# Designing a nanobody against LolA

The target is the outer membrane lipoprotein carrier protein LolA from a candidate division Zixibacteria bacterium.

Target sequence: MIPIILALMLASQTANPKGEEILNQMASLYSGADGIILVMKSQTYSKVFEETTSTTIAFNFNPPDTFYYSSDYEQVLGIADTTWVLSKKHKQIQKKLTESYLKPTDFIINWNNHYVLKNYQKGGDFDKFDLVGKEGVSPSQVRITLNQERHLRYIYYKDASGDDVNIRISQERLARTAKIHLINIDIPKGYQLIDLTE

Starting nanobody, numbered sequentially along the chain: QVQLQESGGGLVQAGGSLRLSCAASGTISSIDAMGWYRQAPGKEREFVAAIYGEFVKLYADSVKGRFTISRDNAKNTVYLQMNSLKPEDTAVYYCAVGSGWLDDEEFYDYWGQGTQVTVSS

This is the structural model for those sequences.
């Protein structure tokens, strides 16, 4: 019994311990901020159509559990366990549980909730980390790239269609003072609210 | 590349109402926030309200329940309905556009010239 427990403890300690230490330093950096603002340039390449599409994404996060995400395609507000997703195409706002929505903080603050570190590659200016999703997680493989100060700079994965998604962090602000303001949700004219939280 | 013009300021008695408008010319990105800041004489400029995208609104504690922000995407215009005005609401009100979620002015790229609101007792 004791030898088995010791062997398991030693085995768990040998799997990429340096890379995991660095990812935990990244997580501490971001979770220690009073607010996180990211502007991301996302490019999706379809090998089938040999086409690249681009979008700009604004992501805002107030620890522990408030976020706002906006792009040309959708707008998302999350507060605690509840998330509202606005779709311009469908003229809908869907109210749903937050665990069903993947967001940037799942790769940086909560990276080990859904992912396991597979590979760590130290570089000159950038370190690269290959993450493998736990059972049922999508995307199932993600690469993140950190600078030497442990700031997130790049995210890469294949989407459900098999297209390459490359995201560059073009702006980052770690707010040192943030005040939580009253947040009201306003249903725009012509939109339906669909409550999926049952 | 974006120009902002505020209107609707003026003199009003305490308890009264005003509606500020801010018309934007040029292209506003779908990820941009539109908001209002104010600056009283001798004080730092402070956050009042913002609208992010189409459905998320933020308010400073000092104006909650009295002020309402709204947006008309067809007119590219943001509004601030100010009710139950107090003398301490006296300030120059500035419209701003940018990507700021928090009350961080550094993420508002475009600013109007301001409109004066004076609330008399």
């Amino acid at each position: 019994m004791i030898p088995i427990i010791l062997a398991l403890m030693l085995a768990s300690q040998t799997a990429n311990p340096k890379g995991e230490e660095i990812l935990n330093q990244m997580a501490s950096l971001y979770s220690g901020a009073d607010g996180i603002i990211l502007v991301m340039k996302s490019q999706t390449y379809s090998k089938v159509f040999e086409e690249t599409t681009s979008t700009t994404i604004a992501f805002n996060f107030n620890p522990p559990d408030t976020f706002y995400y906006s792009s040309d395609y959708e707008q998302v507000l999350g507060i605690a366990d509840t998330t509202w997703v606005l779709s311009k195409k469908h003229k809908q706002i869907q109210k749903k549980l937050t665990e069903s929505y993947l967001k940037p903080t799942d790769f940086i603050i909560n990276w080990n909730n859904h992912y396991v570190l597979k590979n760590y590659q130290k570089g000159g200016d950038f370190d690269k980390f290959d993450l493998v999703g736990k059972e049922g997680v999508s995307p199932s493989q993600v690469r993140i790239t950190l600078n030497q100060e442990r700031h997130l700079r790049y995210i890469y994965y294949k989407d459900a269609s098999g297209d390459d998604v490359n995201i560059r962090i073009s702006q980052e602000r770690l707010a040192r003072t943030a005040k939580i303001h009253l947040i009201n949700i306003d249903i725009p004219k012509g939109y339906q609210l669909i409550d999926l939280t049952e | 590349q974006v120009q902002l013009q505020e209107s609707g300021g003026g003199l009003v008695q305490a308890g009264g109402s005003l509606r500020l408008s801010c018309a934007a010319s040029g292209t506003i990105s779908s990820i941009d926030a539109m908001g209002w800041y104010r600056q009283a004489p001798g004080k730092e400029r402070e956050f009042v309200a913002a609208i992010y995208g189409e459905f998320v609104k933020l308010y400073a504690d000092s104006v909650k329940g009295r002020f309402t922000i709204s947006r008309d995407n067809a007119k590219n215009t943001v509004y601030l309905q100010m009710n139950s005005l107090k003398p301490e609401d006296t300030a120059v009100y500035y419209c701003a556009v940018g990507s700021g979620w928090l009350d961080d002015e550094e993420f508002y790229d475009y600013w109007g010239q301001g409109t004066q609101v004076t609330v008399s007792s």

Every structure and binding effect described here is a computational prediction, not a measurement.

## F55T/D103F

The nanobody's F55, in CDR2, nestles among LolA's Q75, L77, W84, L86, I93, I185 and P188, and their chains join through a backbone hydrogen bond at LolA's D186. In CDR3, D103 grazes the target's K179 and H181. What happens when 55 loses a ring and 103 gains one?

Prediction: The mutant ranks far lower, with no reliable binding geometry. Small, polar threonine probably leaves the greasy pocket underfilled, though D103F may contribute.

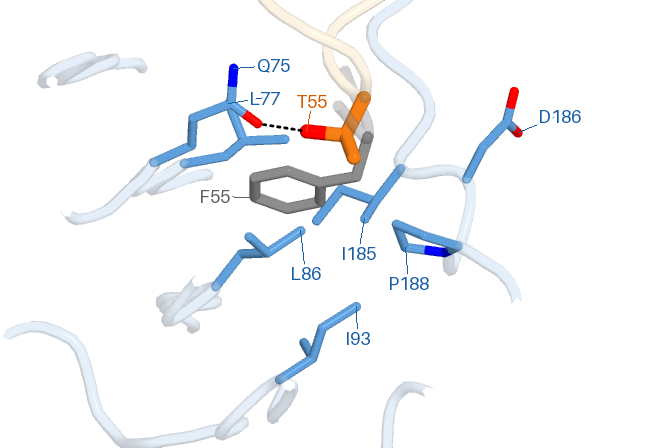
F55T near LolA's L77, L86 and I185, with the old side chain gray, the new one orange and target residues blue. Each close-up shows one of several predicted models, with close polar atoms joined by dashes; the text goes by what most predictions agree on, which may be fewer bonds.

## Y52N/F55I

CDR2's Y52 rests against LolA's Y68. Can asparagine replace it while isoleucine takes over the F55 pocket?

Prediction: Binding is predicted to be much worse, and the nanobody's placement is uncertain. Removing two rings plausibly costs too much nonpolar contact.

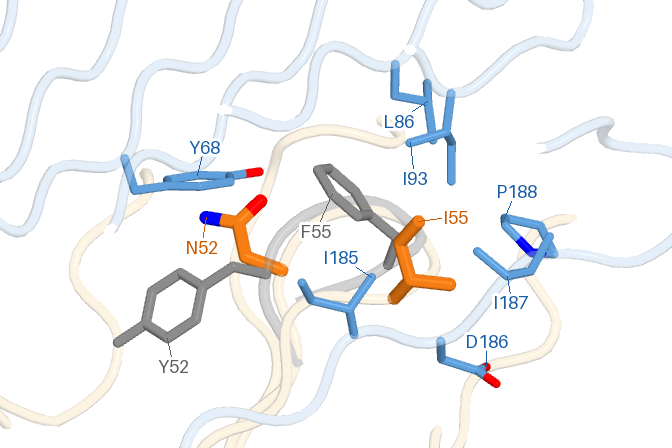
Y52N/F55I laid onto the earlier design's pose, near LolA's Y68, L86 and I185.

## I31L/S99G

CDR1's I31 touches LolA's T56, A58, S70 and S71, while CDR3's S99 brushes the target's V39 and N60. Do these modest mutations matter?

Prediction: The mutant ranks worse and has no dependable pose. Leucine's different branching or glycine's flexibility could be responsible.

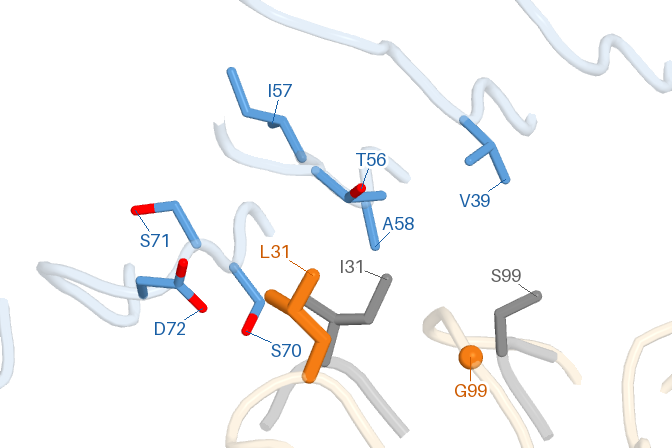
I31L/S99G near LolA's V39, T56, A58 and S70.

## S30R/E54T

CDR1's S30 hydrogen-bonds to LolA's D72. CDR2's E54 leans on the target's Q75 and makes a backbone hydrogen bond to it. What do arginine and threonine offer?

Prediction: The ranking hardly moves. R30 forms a salt bridge with LolA's D72, bonds to its S70 backbone and touches its T56 and S71. T54 adds a hydrogen bond to the target's Q75. The nanobody's I31 loses LolA's T56 and A58, perhaps offsetting these gains.

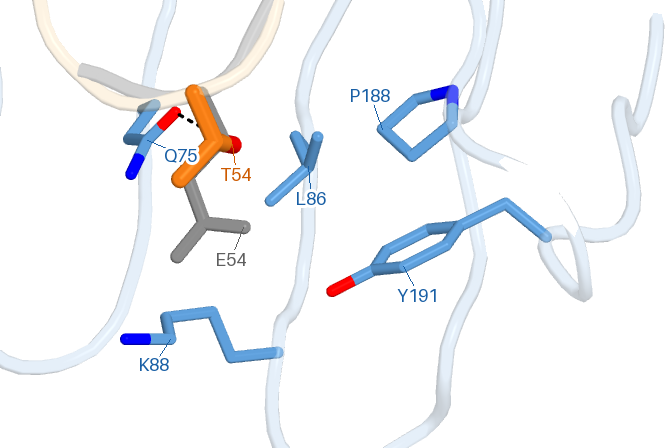
E54T near LolA's Q75 and K88.

## G53L/V56P

In CDR2, the G53 backbone hydrogen-bonds to LolA's Y68, and V56 contacts the target's Y68 and L77. How does the loop take leucine and proline?

Prediction: The mutant is far less likely to bind, by the model, which finds no convincing arrangement. Both mutations restrict the backbone and could distort the loop carrying F55.

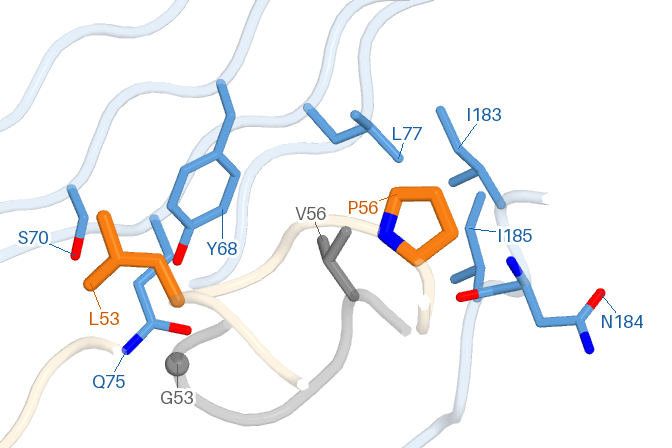
G53L/V56P laid onto the earlier design's pose, near LolA's Y68, Q75 and L77.

## D103Y/F107Q

In CDR3, D103 makes only glancing contact, while F107 lies against LolA's I37 and R173. What if the ring moves from 107 to 103?

Prediction: The mutant ranks about level with the incumbent. Y103 reaches LolA's G35, N62, A175 and A178, hydrogen-bonding to N62. Q107 trades the ring's packing for a backbone hydrogen bond to the target's R173. Gains and losses may cancel.

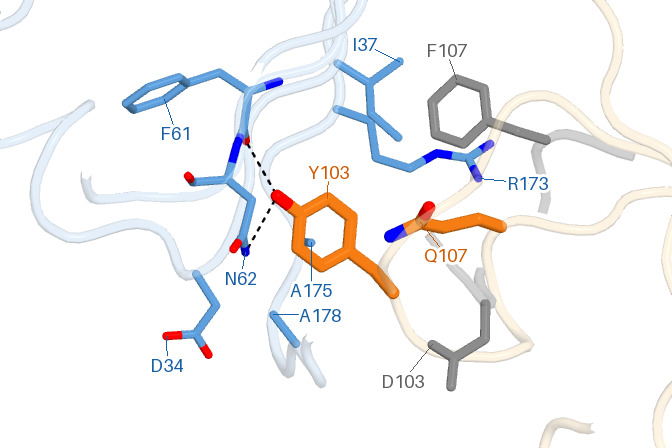
D103Y/F107Q near LolA's I37, N62, R173 and A178.

## W101F/D104G

CDR3's W101 sits against LolA's N60, Y68 and I183 and hydrogen-bonds to its N62. The nanobody's D104 has no lasting target contact. Will smaller residues serve?

Prediction: The modelled interaction is essentially unchanged. F101 touches LolA's N60, T66, Y68 and L77, with a backbone hydrogen bond to N60, suggesting that either aromatic fits. G104 stays unengaged, and the nanobody's I31 loses the target's T56 and A58.

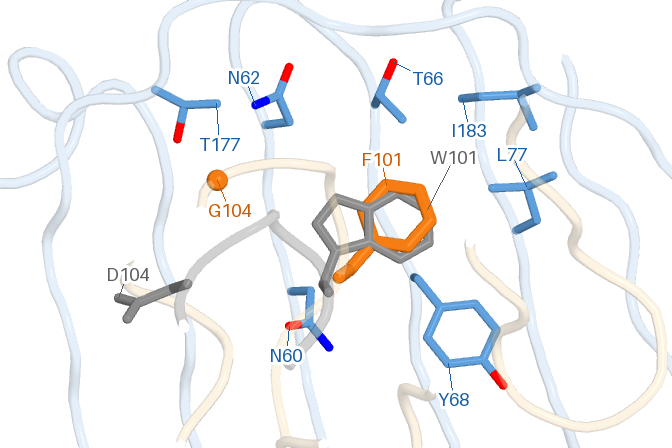
W101F/D104G near LolA's N60, T66, Y68 and L77.

## G53R/F107L

The nanobody's G53 bonds to LolA's Y68 through its backbone, and F107 covers the target's I37 and R173. Can arginine and leucine stand in?

Prediction: The mutant ranks far worse, without a trustworthy pose. Position 107 has already tolerated losing its ring, so suspicion falls on crowding at 53.

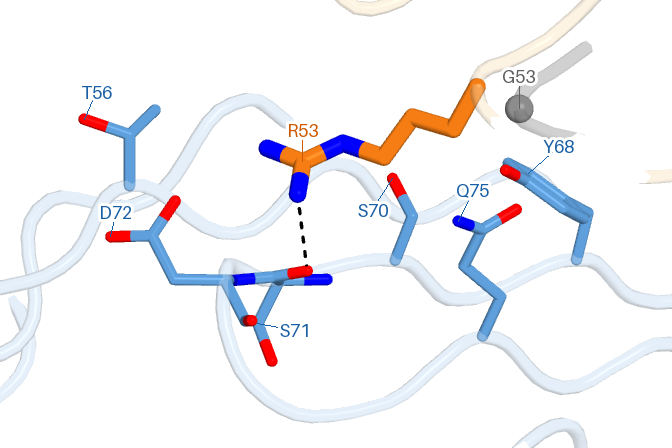
G53R near LolA's Y68, S70 and Q75.

## L58I/L102S

CDR2's L58 contacts LolA's I183, and CDR3's L102 contacts its A178. How much do these leucines matter?

Prediction: The ranking holds steady. I58 keeps the contact with the target's I183, while S102 merely skims its I37. A large nonpolar side chain at 102 seems dispensable.

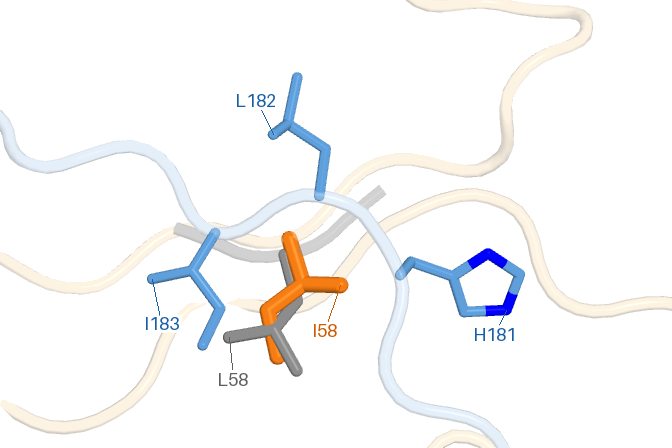
L58I near LolA's H181, L182 and I183.

## Y59S/D103E

CDR2's Y59 shares a backbone hydrogen bond with LolA's L182 and rests on its N184. D103 lightly touches the target's K179 and H181. What follows from shrinking one and lengthening the other?

Prediction: The mutant ranks lower, and its pose is unresolved. Serine can still make backbone bonds, so the missing ring may matter, but D103E cannot be excluded.

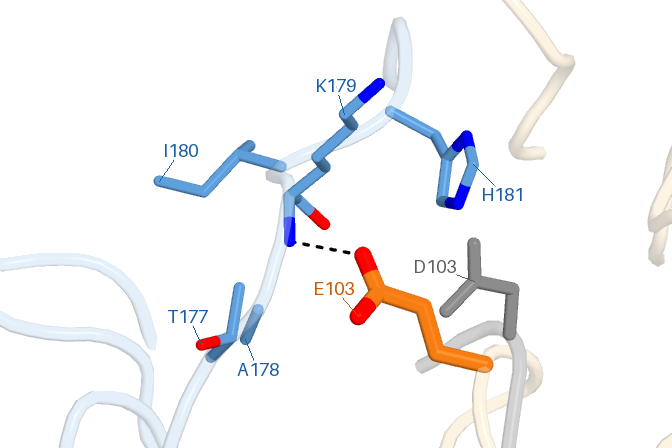
D103E near LolA's K179 and H181.

## G53F/E54D

These CDR2 neighbors make backbone hydrogen bonds to LolA's Y68 and Q75, respectively. Does a ring beside a shorter acid work?

Prediction: The modelled interaction gets much weaker, with no credible placement. All three mutants with bulk at 53 have fallen sharply, suggesting a need for glycine's small size or flexibility, although each carries a second mutation.

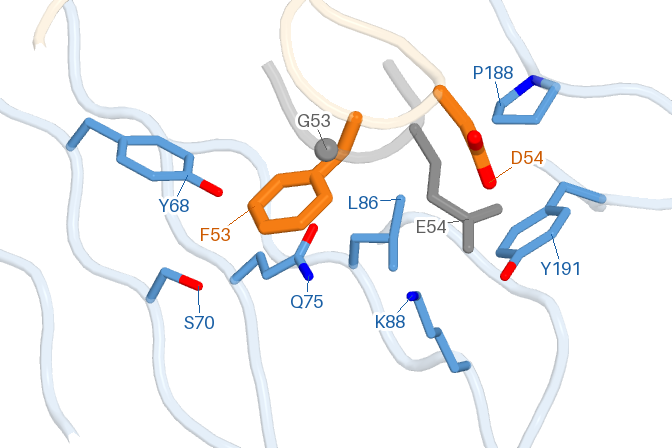
G53F/E54D near LolA's Y68, S70 and Q75.

## Y52V/E54D

The nanobody's Y52 lies on LolA's Y68, and E54 on its Q75. What about shortening both?

Prediction: This mutant ranks higher and becomes the incumbent. V52 still touches the target's Y68, while D54 keeps its Q75 contacts and adds a hydrogen bond there. The nanobody's K57 gains a backbone hydrogen bond to LolA's N184, and I31 loses the target's T56.

Smaller side chains may seat CDR2 better, though neither mutation is tested alone. Aspartate's acceptance here further implicates G53F in the previous mutant.

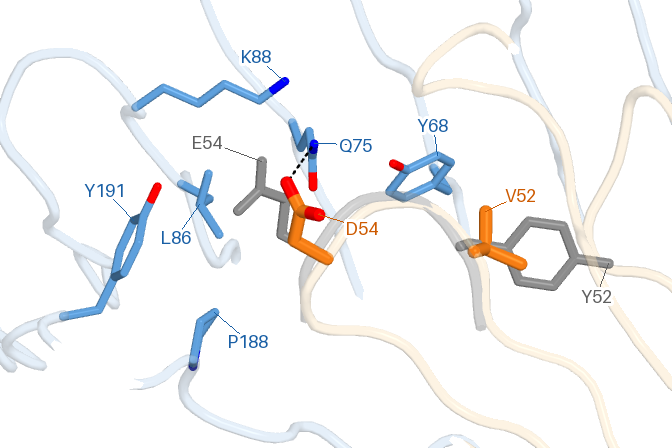
Y52V/E54D near LolA's Y68, Q75 and K88.

## V56I/D109E

In the new incumbent, V56 touches LolA's Y68 and L77, and CDR3's D109 forms a salt bridge with its R173. Does an extra carbon in each make a difference?

Prediction: The two designs rank about the same. I56 keeps both contacts, while E109 has no stable partner. That salt bridge appears to be optional.

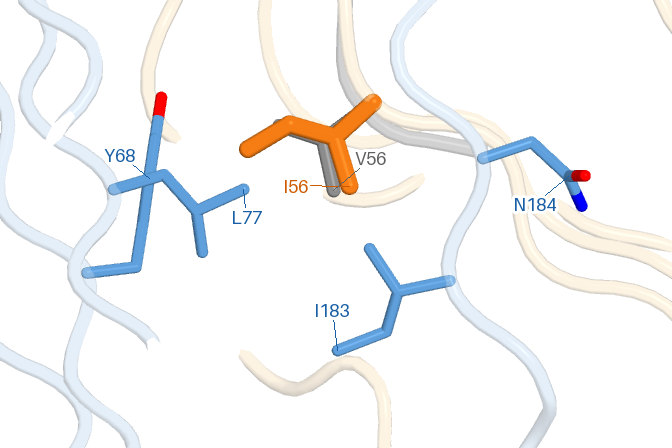
V56I near LolA's Y68 and L77.

## F55I/F107S

The nanobody's F55 fills its pocket, and F107 now touches LolA's I37, R173 and A175. Can the incumbent spare both rings?

Prediction: The mutant is predicted to bind worse. I55 retains the backbone bond to LolA's D186 but packs against only its L86 and P188. S107 just grazes the target's I37 and R173, and the nanobody's D109 loses its salt bridge. New contacts from the nanobody's L58, Y59 and E106 do not compensate. The underfilled pocket is the likelier cause, given the earlier results at 55.

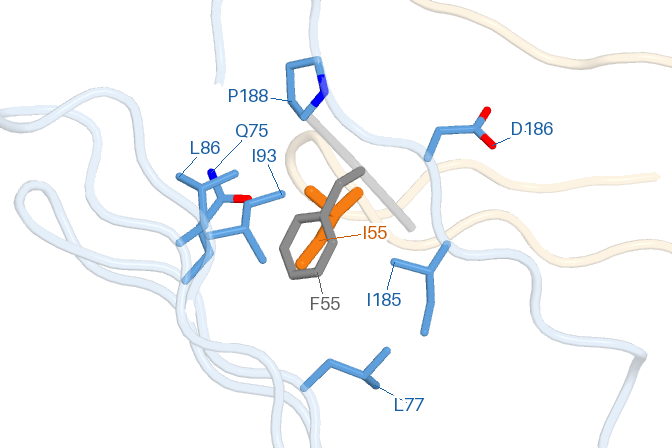
F55I near LolA's L77, L86, I185 and P188.

## I31V/F107M

The nanobody's I31 now contacts LolA's A58 and S70, while F107 spans its I37, R173 and A175. How do other nonpolar residues fare?

Prediction: There is no clear change in rank. V31 keeps the target's A58, and M107 keeps its I37 and R173. The nanobody's L58 and Y59 gain contacts while K57 loses a hydrogen bond, so the small shifts may balance.

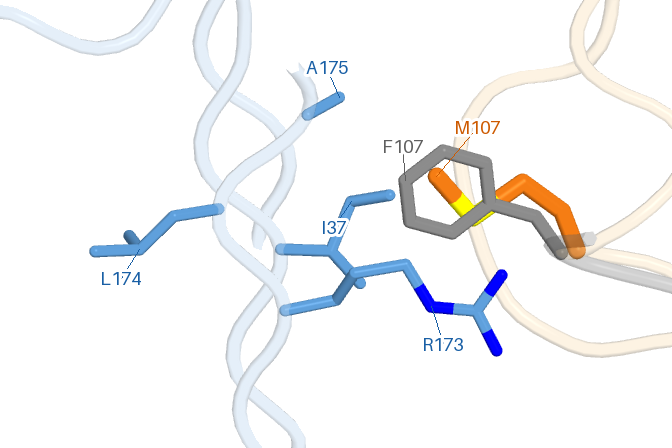
F107M near LolA's I37, R173 and A175.

## D103Y/F107E

The incumbent's D103 hydrogen-bonds to the backbone of LolA's K179, and F107 lies against the target's R173. What if acid and aromatic trade places?

Prediction: The mutant is about as likely to bind, by the model. Y103 touches LolA's T177 and A178. E107 contacts the target's I37 and makes a backbone hydrogen bond to R173, but no salt bridge. This patch seems to accept varied chemistry.

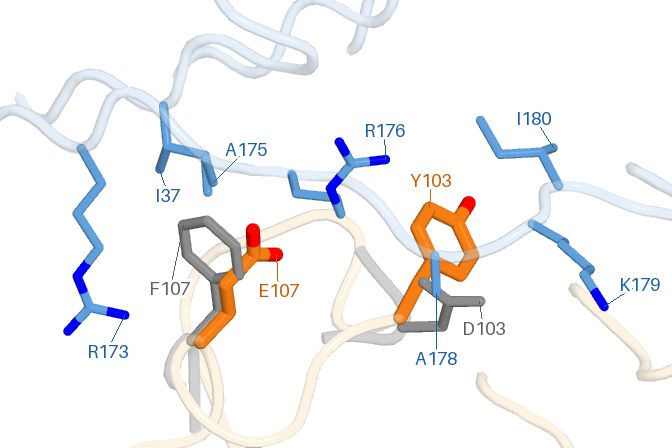
D103Y/F107E near LolA's I37, R173, A178 and K179.

## K57S/S99L

CDR2's K57 makes backbone hydrogen bonds with LolA's N184 and a salt bridge with its D186. S99 now brushes the target's I37 and R173. How does the nanobody do with serine at 57 and leucine at 99?

Prediction: It ranks better and takes over as the incumbent. S57 preserves the backbone pairing with LolA's N184 and hydrogen-bonds to its D186, while L99 settles against the target's R173. The nanobody's L58, Y59 and L102 pick up LolA's I183, L182 and I37, respectively. Added nonpolar contact and a snugger CDR2 could both help, and their effects cannot be separated.

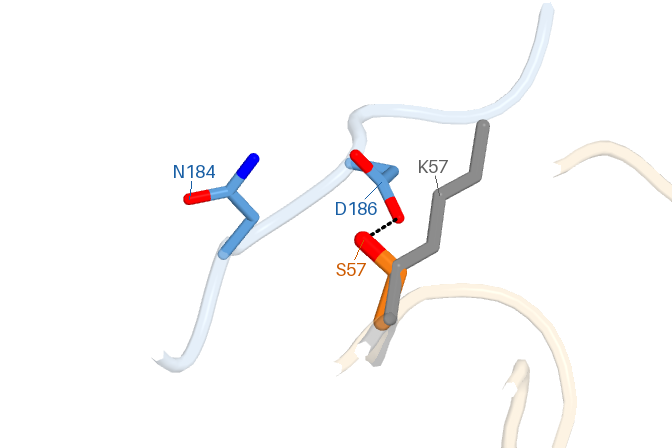
K57S near LolA's N184 and D186.

## What LolA wants from a binder

The best design carries Y52V/E54D/K57S/S99L. It ranks far above the start, with moderate confidence in its predicted interface.

Final sequence: QVQLQESGGGLVQAGGSLRLSCAASGTISSIDAMGWYRQAPGKEREFVAAIVGDFVSLYADSVKGRFTISRDNAKNTVYLQMNSLKPEDTAVYYCAVGLGWLDDEEFYDYWGQGTQVTVSS

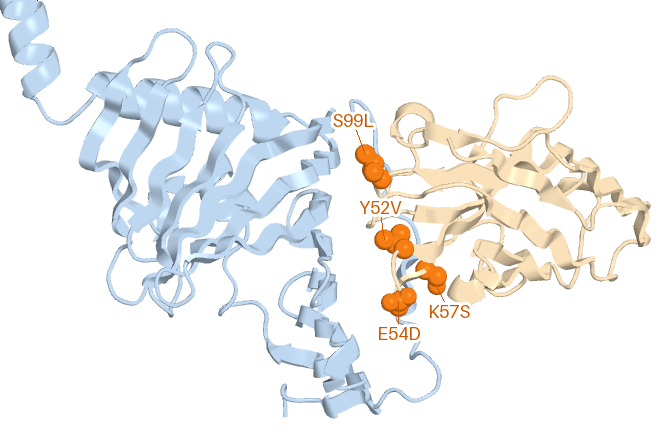
The final complex, with LolA pale blue, the nanobody pale orange and side chains that differ from the start as orange spheres.

The predictions favor an interface built on CDR2: phenylalanine at 55 filling LolA's pocket around L77, L86 and I185, glycine at 53, and backbone bonds from 55, 57 and 59 to the target's D186, N184 and L182. Valine suits 52, and valine or isoleucine suits 56, both beside LolA's Y68. Short polar residues fit at 54 and 57, with D54 reaching the target's Q75 and, in the final model, forming a salt bridge with its K88.

In CDR3, the models support an aromatic at 101 against LolA's N60 and Y68, and leucine at 99 against its R173. Nanobody positions 102, 103, 107 and 109 look more forgiving.

The predictions argue most consistently against shrinking F55 or adding bulk at 53, and more tentatively against proline at 56 or losing Y59's ring. Because every mutant pairs two mutations, these preferences remain inferences.